# Designing a nanobody against a halobacterial ABM domain

The target is an ABM domain-containing protein from Halobacteria.

Target sequence: MIVIHSEVPISDESKPEASKILKDMALKSREEPGVIDYRVTFDIETPVTARIIEQYDDWDAVKSHESSSHLESFQQAIEPHMSAEPTLYQYEVTEKIEAEGP

Starting nanobody, numbered sequentially along its chain: QVKLEESGGGSVQTGGSLRLTCAASGRTYGIGAMGWFRQAPGKEREFVSGIGKDGSDTGYADSVKGRFTISRDNAKNTVDLQMNSLKPEDTAIYYCAALMSKSVSRREEIYIYWGQGTQVTVSS

The predicted pose of the binder on its target:
């Protein structure tokens, strides 16, 4: 399983439009066969930072996502609303466990 | 999307030099480390050299150490491979590749973006 965590800085005035673009991307990405989950949040402490959490079956699923037409459309749509380059972290995960909450 | 385009391939004599260039275009902020792989006829594709996003992390296959030098220009979104003291064994199609991680890897499967390849032929 592959997890990708992206930090996407959004310009202050763009947050409403960026949110629509990000929501559409997440909905379309979750329809891909190899995508386990795709979620977008805004950071509470830096509220113009969008955080994207992506979960994939394997590296082939990541490659398929990276070649998709909806990713290309998203990248073109979101670019004017970003205030800086995104930061990406990648994790190769051996096991995902659904634990009991408090 | 990211597009990688190789240039600088061609034919040279043994002991000659070539410089390969990989130009990245499109959405380049998603590119981390970049590198070169090669595939000789009838052989598996193999790692040649790689360079990290900030240019300080470099790797070389043992067969090319001391002869090949990789460099990166992030302002131009290019990676160059200077190939000196070329041997017939260096004859292959050379592929530019990139991954999301900042650090070089020899693991071919994690390279997400690939060029079409450029032929290098070294005659004896």
């Amino acid at each position: 399983m592959i997890v990708i965590h992206s930090e996407v800085p959004i310009s202050d005035e763009s947050k409403p439009e960026a949110s629509k673009i990000l929501k559409d991307m997440a909905l379309k990405s979750r329809e891909e066969p190899g995508v386990i989950d795709y979620r977008v949040t805004f950071d509470i402490e830096t509220p113009v930072t969008a955080r994207i959490i992506e979960q994939y079956d394997d590296w082939d699923a990541v490659k398929s996502h990276e070649s998709s037409s909806h990713l290309e459309s998203f990248q073109q749509a979101i670019e004017p609303h970003m205030s800086a380059e995104p930061t990406l972290y990648q994790y190769e995960v051996t096991e995902k466990i659904e634990a009991e909450g408090p | 999307q990211v597009k990688l385009e190789e240039s600088g391939g061609g034919s040279v004599q043994t002991g000659g030099s070539l410089r390969l260039t990989c130009a990245a275009s499109g959405r380049t902020y998603g590119i981390g480390a970049m590198g070169w792989f090669r595939q000789a006829p009838g052989k598996e594709r193999e790692f040649v050299s790689g360079i990290g996003k900030d240019g300080s992390d470099t790797g070389y296959a043992d067969s090319v150490k001391g002869r090949f030098t990789i460099s990166r220009d992030n302002a131009k979104n290019t990676v160059d491979l200077q190939m000196n003291s070329l041997k017939p064994e260096d004859t292959a199609i050379y592929y530019c590749a990139a991954l999301m991680s900042k650090s070089v890897s020899r693991r071919e499967e994690i390279y997400i973006y690939w060029g079409q390849g450029t032929q290098v032929t070294v005659s004896s």

All structures here are computed, and each outcome comes from comparing predicted interfaces rather than from measurement.

## CDR1 and the end of CDR3

The first variant changes Y to L at position 29, in CDR1, and Y to N at position 113, in CDR3, and is a poorer predicted binder. Originally, Y29 rests against the target's loop residues E85 and P86, while Y113 hydrogen-bonds to the target's helical E66. With both rings gone, the nanobody cannot be placed reliably, so the new contacts are unknown.

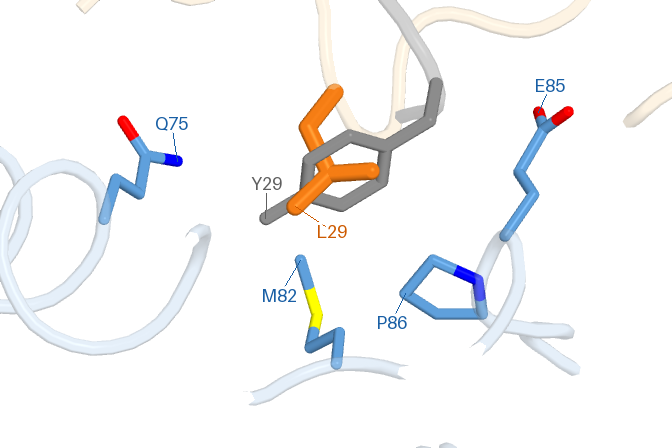
Y to L at position 29 near the target's E85 and P86, with the old side chain gray, the new one orange and target residues blue. Each close-up shows one of several predicted models, with close polar atoms joined by dashes; the description keeps to bonds found in a majority of the models.

Changing I to Y at position 110 and Y to K at position 113, both in CDR3, gives a poorer predicted binder. The binder's I110 had a hydrophobic contact with the target's W59, where tyrosine may be too bulky. Lysine could in principle pair with the target's E66, but no dependable pose shows it doing so.

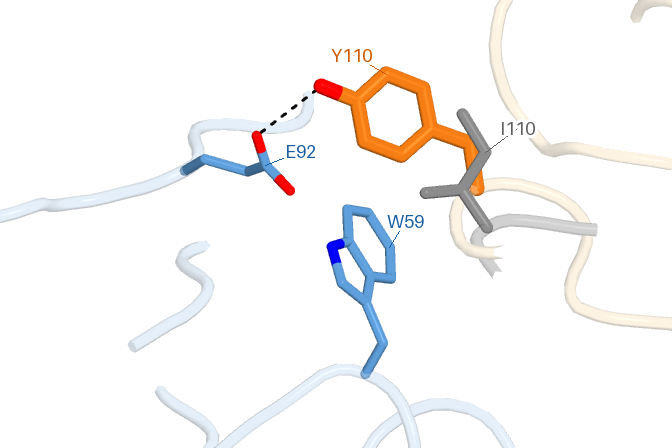
I to Y at position 110, with the target's W59 and E92.

With Y to R at position 29 and Y to I at position 113, the nanobody is again a poorer predicted binder, and its placement is uncertain. Arginine might seem a match for the target's E85, but this pair gives up two aromatic contacts and the hydrogen bond to the target's E66.

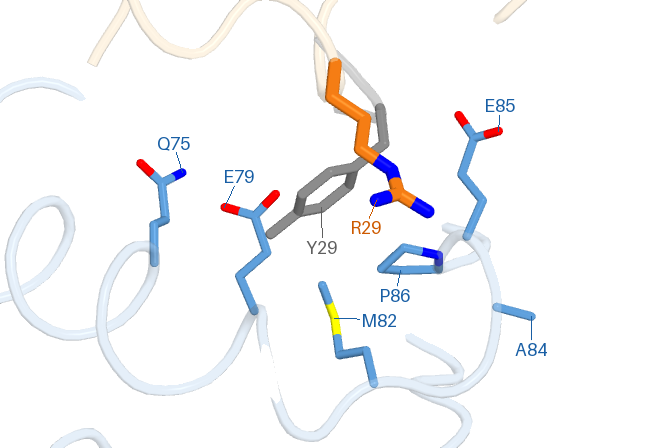
Y to R at position 29, near the target's M82, E85 and P86.

Next come R to A at position 27, in CDR1, and Y to G at position 113, which make a poorer predicted binder. The binder's R27 lay against the target's helical Q75. Such small replacements offer little surface to Q75 or E66, which may be why no convincing pose emerges.

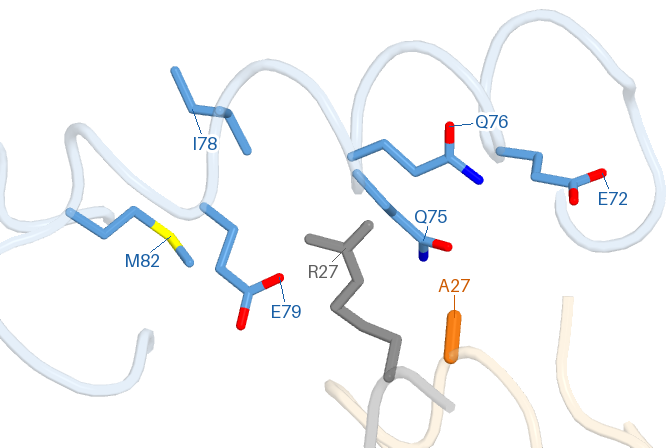
R to A at position 27, near the target's Q75 and E79.

## Along the target's helices and strands

Two CDR3 changes, S to A at position 101 and Y to S at position 111, yield a poorer predicted binder with an unsettled pose. The original residues only graze the target's Q90 and K63, respectively, so direct contacts do not explain the loss.

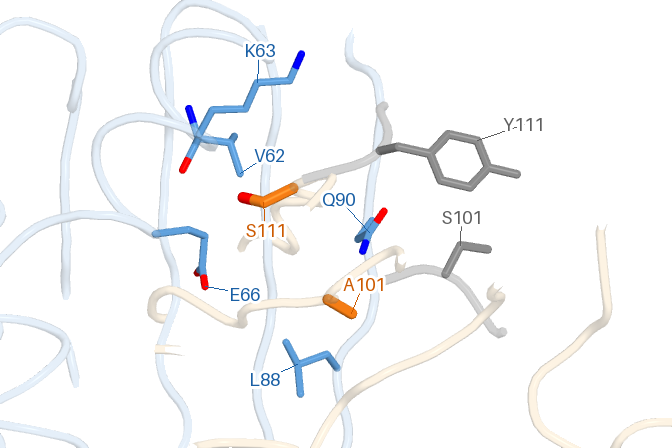
S to A at position 101 and Y to S at position 111, laid onto the earlier pose near the target's Q90 and K63.

A variant with R to H at position 27 and Y to N at position 113 is neither a better nor a poorer predicted binder, so the starting design stays. Histidine keeps the contact with the target's Q75, while asparagine makes no lasting contact. The bond to the target's E66 appears dispensable here, which casts suspicion on the position 29 change in the first variant.

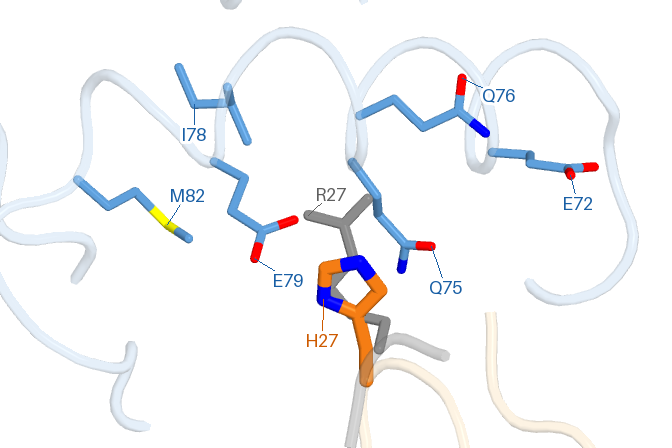
R to H at position 27, near the target's Q75 and E79.

Changing R to K at position 107 and I to L at position 112, both in CDR3, produces a poorer predicted binder. The binder's R107 formed a salt bridge with the target's strand residue E92, and I112 nestled among the target's W59, V62, K63 and E66. Both changes are conservative, yet the pose becomes unreliable, and either could be responsible.

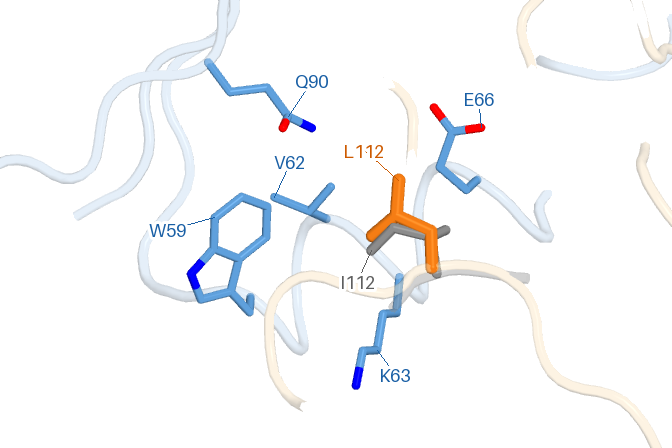
I to L at position 112, among the target's W59, V62, K63 and E66.

With M to R at position 100, in CDR3, and S to G at position 101, predicted binding is about the same, and neither change is kept. Methionine touched the target's I4, E66 and Q90, whereas arginine meets L88 and forms a salt bridge with E66. Glycine still only brushes the target's Q90. The binder's I112 loses the target's W59, perhaps offsetting the new charge pair.

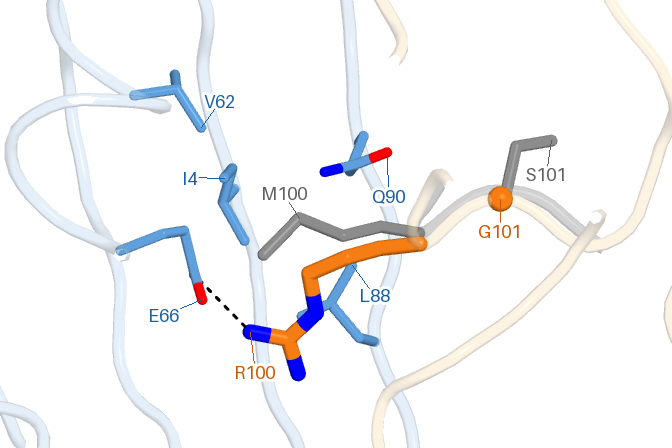
M to R at position 100 and S to G at position 101, near the target's E66, L88 and Q90.

Changing M to Q at position 100 and S to R at position 101 makes a better predicted binder, now the best design so far. Glutamine's amide hydrogen-bonds to the target's Q90, which methionine merely lay against, while arginine only skims that residue. Elsewhere, the binder's framework Q1 gains a hydrogen bond to the target's E66 backbone, and R27 gains one to Q75, though Y113 loses its close fit against E66. The added polar bonds may account for the gain.

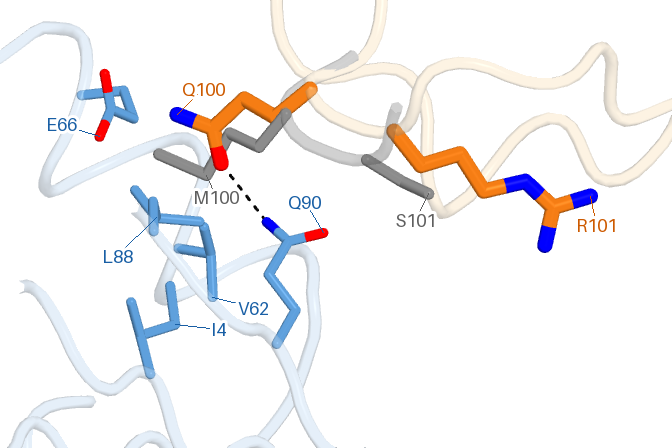
M to Q at position 100 and S to R at position 101, near the target's E66, L88 and Q90.

## Around the target's E92 and W59

On this new background, R to H at position 27 and R to M at position 107 give a much poorer predicted binder with no trustworthy pose. The binder's R27 had hydrogen bonds to the target's Q75 and a salt bridge to E79, and R107 paired with E92. Histidine was tolerated earlier, which points toward position 107, although R27 now has more to lose.

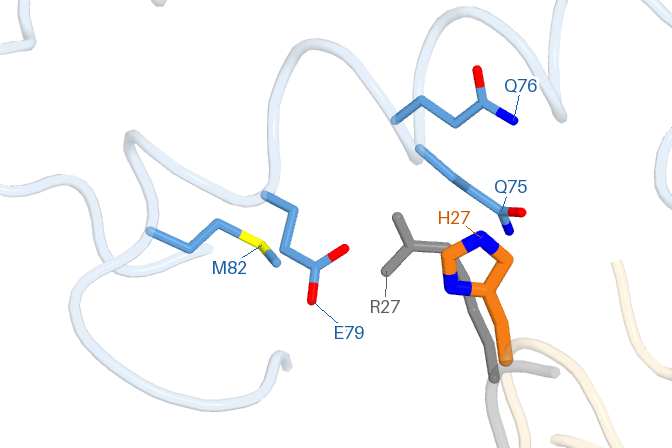
R to H at position 27, laid onto the earlier pose near the target's Q75 and E79.

The variant with I to V at position 110 and I to L at position 112 is a better predicted binder and becomes the best design so far. Valine retains the target's W59, and leucine reaches W59, V62 and K63, where isoleucine had been meeting K63 and E66. The binder's R101 now hydrogen-bonds to the target's Q90 and forms a salt bridge with E92, while Q1 loses its bond to E66. The hydrophobic pair may seat CDR3 more snugly. Leucine's presence here also suggests that lysine at 107 caused the earlier setback.

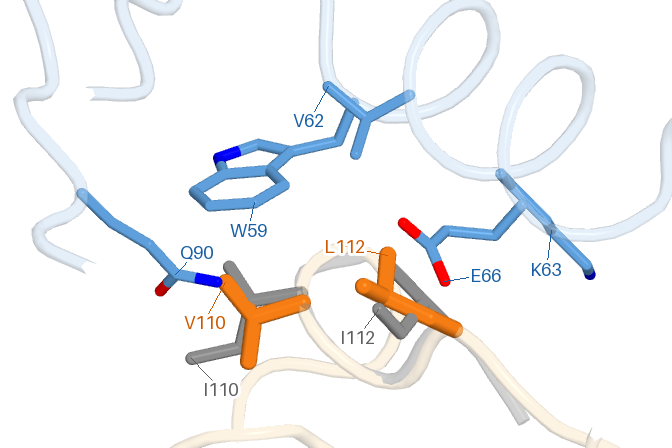
I to V at position 110 and I to L at position 112, near the target's W59, V62 and K63.

A much poorer predicted binder results from Q to F at position 100 and V to K at position 110. Phenylalanine cannot reproduce glutamine's hydrogen bond to the target's Q90, and lysine brings a charge to the hydrophobic contact with the target's W59. Either could hurt, and the pose is too uncertain to tell.

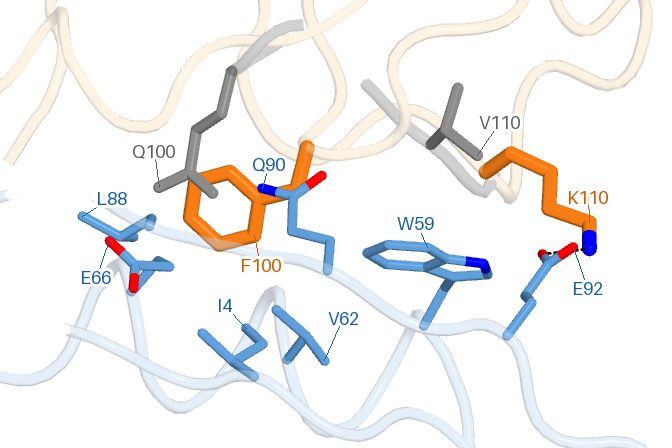
Q to F at position 100 and V to K at position 110, with the target's W59, L88 and Q90.

## CDR1 and CDR3 across the acidic surface

Changing G to I at position 30 and I to V at position 31, both in CDR1, gives a poorer predicted binder. Neither position holds a contact with the target before or after, but the binder's Q100 loses the target's L88. The effect may be indirect, since replacing glycine restricts the shapes a loop can take.

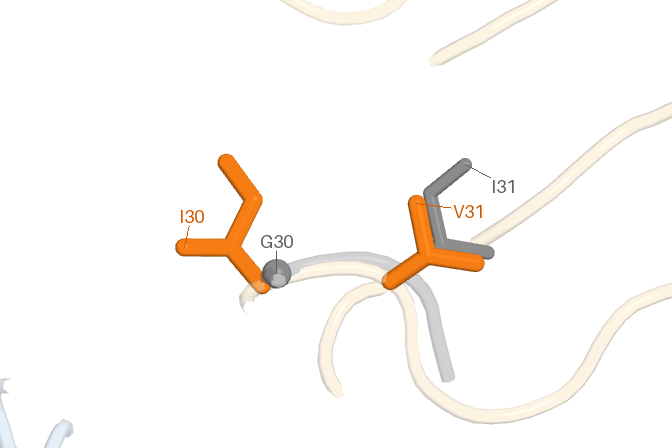
G to I at position 30 and I to V at position 31, with no target residue close enough to draw.

With Y to M at position 29 and R to A at position 101, the design is a poorer predicted binder. Methionine only glances off the target's E85, which tyrosine rested against. Alanine is too short and uncharged to keep arginine's bonds to the target's Q90 and E92, so both losses plausibly contribute.

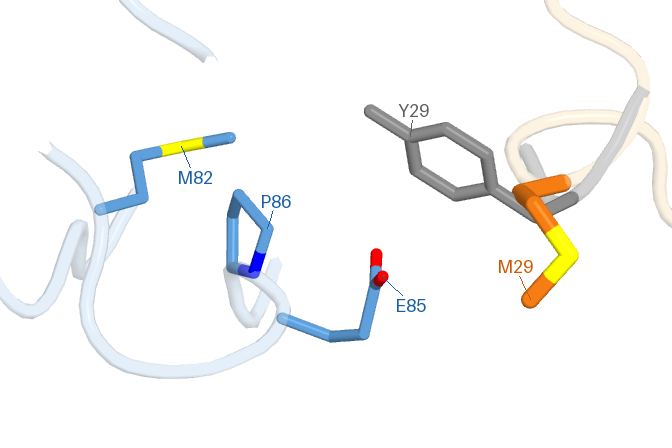
Y to M at position 29, near the target's M82, E85 and P86.

Changing R to Q at position 107 and Y to R at position 113 makes a far poorer predicted binder that cannot be positioned with confidence. Neutral glutamine cannot form the salt bridge to the target's E92. Arginine in place of the tyrosine bonded to the target's E66 preserves the net charge, suggesting that where a charge sits matters.

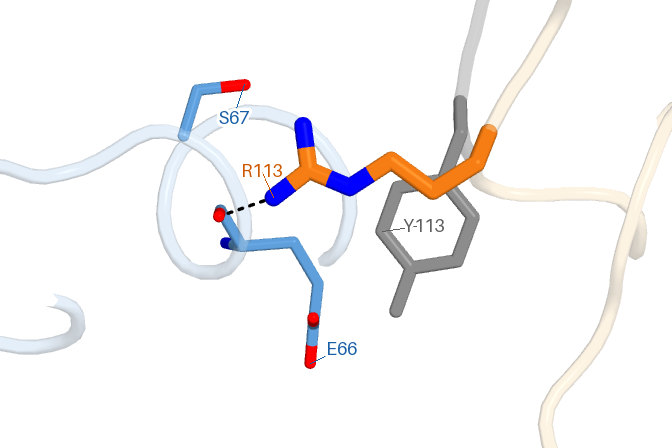
Y to R at position 113, beside the target's E66 and S67.

The pairing of R to L at position 27 with R to Q at position 107 is also a far poorer predicted binder, with no clear pose. It replaces the arginine against the target's Q75 and again removes the salt bridge to E92, taking two positive charges away from an acidic surface.

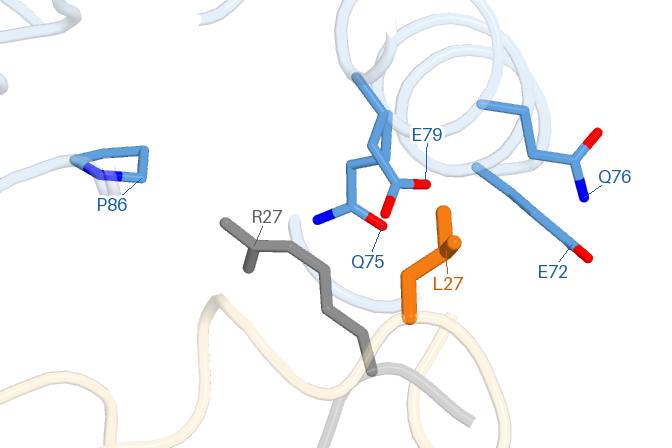
R to L at position 27, near the target's Q75 and E79.

With R to F at position 27 and L to Q at position 99, in CDR3, the nanobody is a better predicted binder and takes over as the best design so far. Arginine touched only the target's Q75, whereas phenylalanine spreads across Q75, E79 and M82. The binder's Y29 gains E79 and M82 too. Position 99 has no persistent contact either way, so the ring is the likelier contributor, though it is not tested alone.

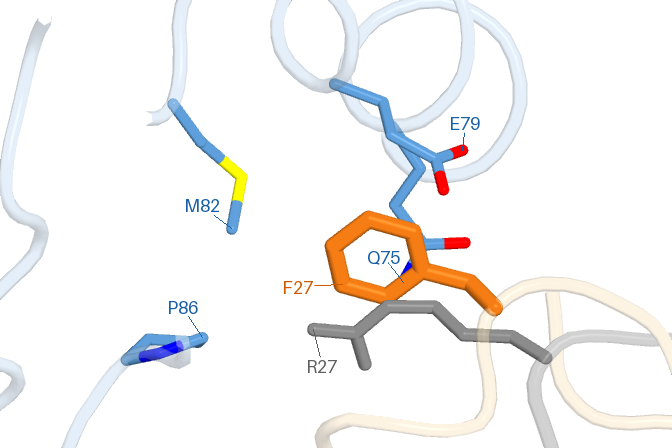
R to F at position 27, with the target's Q75, E79 and M82.

Changing F to L at position 27 and R to K at position 101 yields a much poorer predicted binder whose pose is in doubt. Leucine lacks the flat face that covered the target's Q75, E79 and M82. Lysine keeps the charge, but may not bridge the target's Q90 and E92 as arginine's forked tip can.

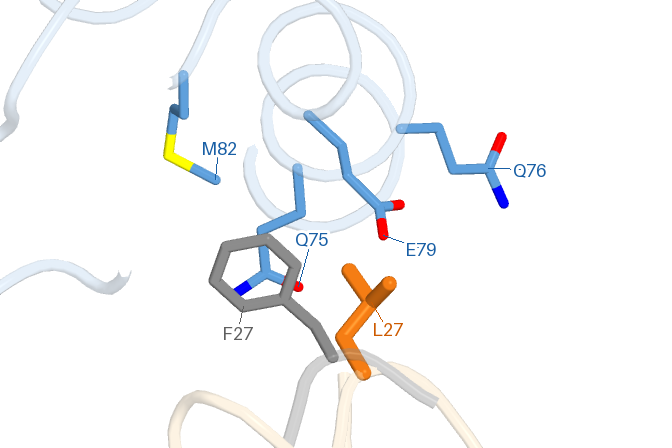
F to L at position 27, near the target's Q75, E79 and M82.

A variant with Y to F at position 29 and Y to M at position 113 is about as good a predicted binder, and is not carried forward. Of tyrosine's target partners E79, M82, E85 and P86, phenylalanine keeps only E85. Methionine drops the hydrogen bond to the target's E66 and hardly reaches it, but the binder's Q100 gains such a bond, possibly compensating.

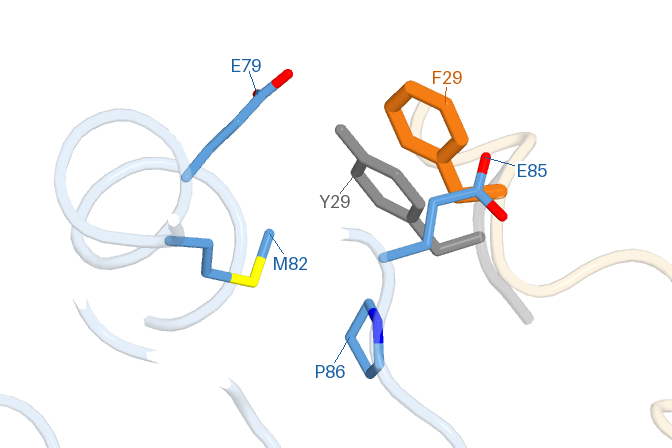
Y to F at position 29, near the target's E79, M82, E85 and P86.

## What this target wants

The best design overall carries F27, Q99, Q100, R101, V110 and L112. It is a far better predicted binder than the start, with moderate confidence in its modelled interface.

Final sequence: QVKLEESGGGSVQTGGSLRLTCAASGFTYGIGAMGWFRQAPGKEREFVSGIGKDGSDTGYADSVKGRFTISRDNAKNTVDLQMNSLKPEDTAIYYCAAQQRKSVSRREEVYLYWGQGTQVTVSS

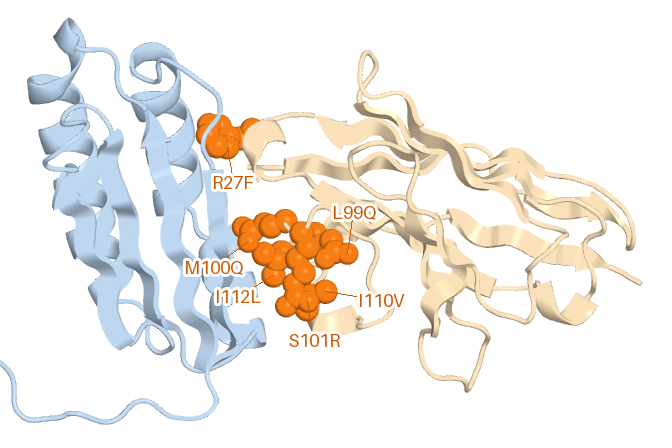
The final complex, with the target pale blue, the binder pale orange and side chains that differ from the start as orange spheres.

Every variant makes two changes, so preferences at single positions are inferences. In CDR1, the predictions favor aromatic rings at 27 and 29, covering the target's surface from Q75 through M82 to P86. In CDR3, they favor glutamine at 100, bonded to the target's Q90, and arginines at 101 and 107, both paired with E92. Modest hydrophobic side chains at 110 and 112 suit the target's W59 and its helical neighbors. The binder's Y113 bonds to the target's E66 but is sometimes replaceable, and its unchanged Q1 bonds to the target's backbone at S67, S68 and Q75.

The predictions argue against giving up either CDR3 arginine, even for lysine, and against losing the ring at 29. Alanine or leucine at 27, phenylalanine at 100, and tyrosine or lysine at 110 appear only in poorer predicted binders. They also favor leaving G30, I31 and Y111 alone, although these make little or no direct contact.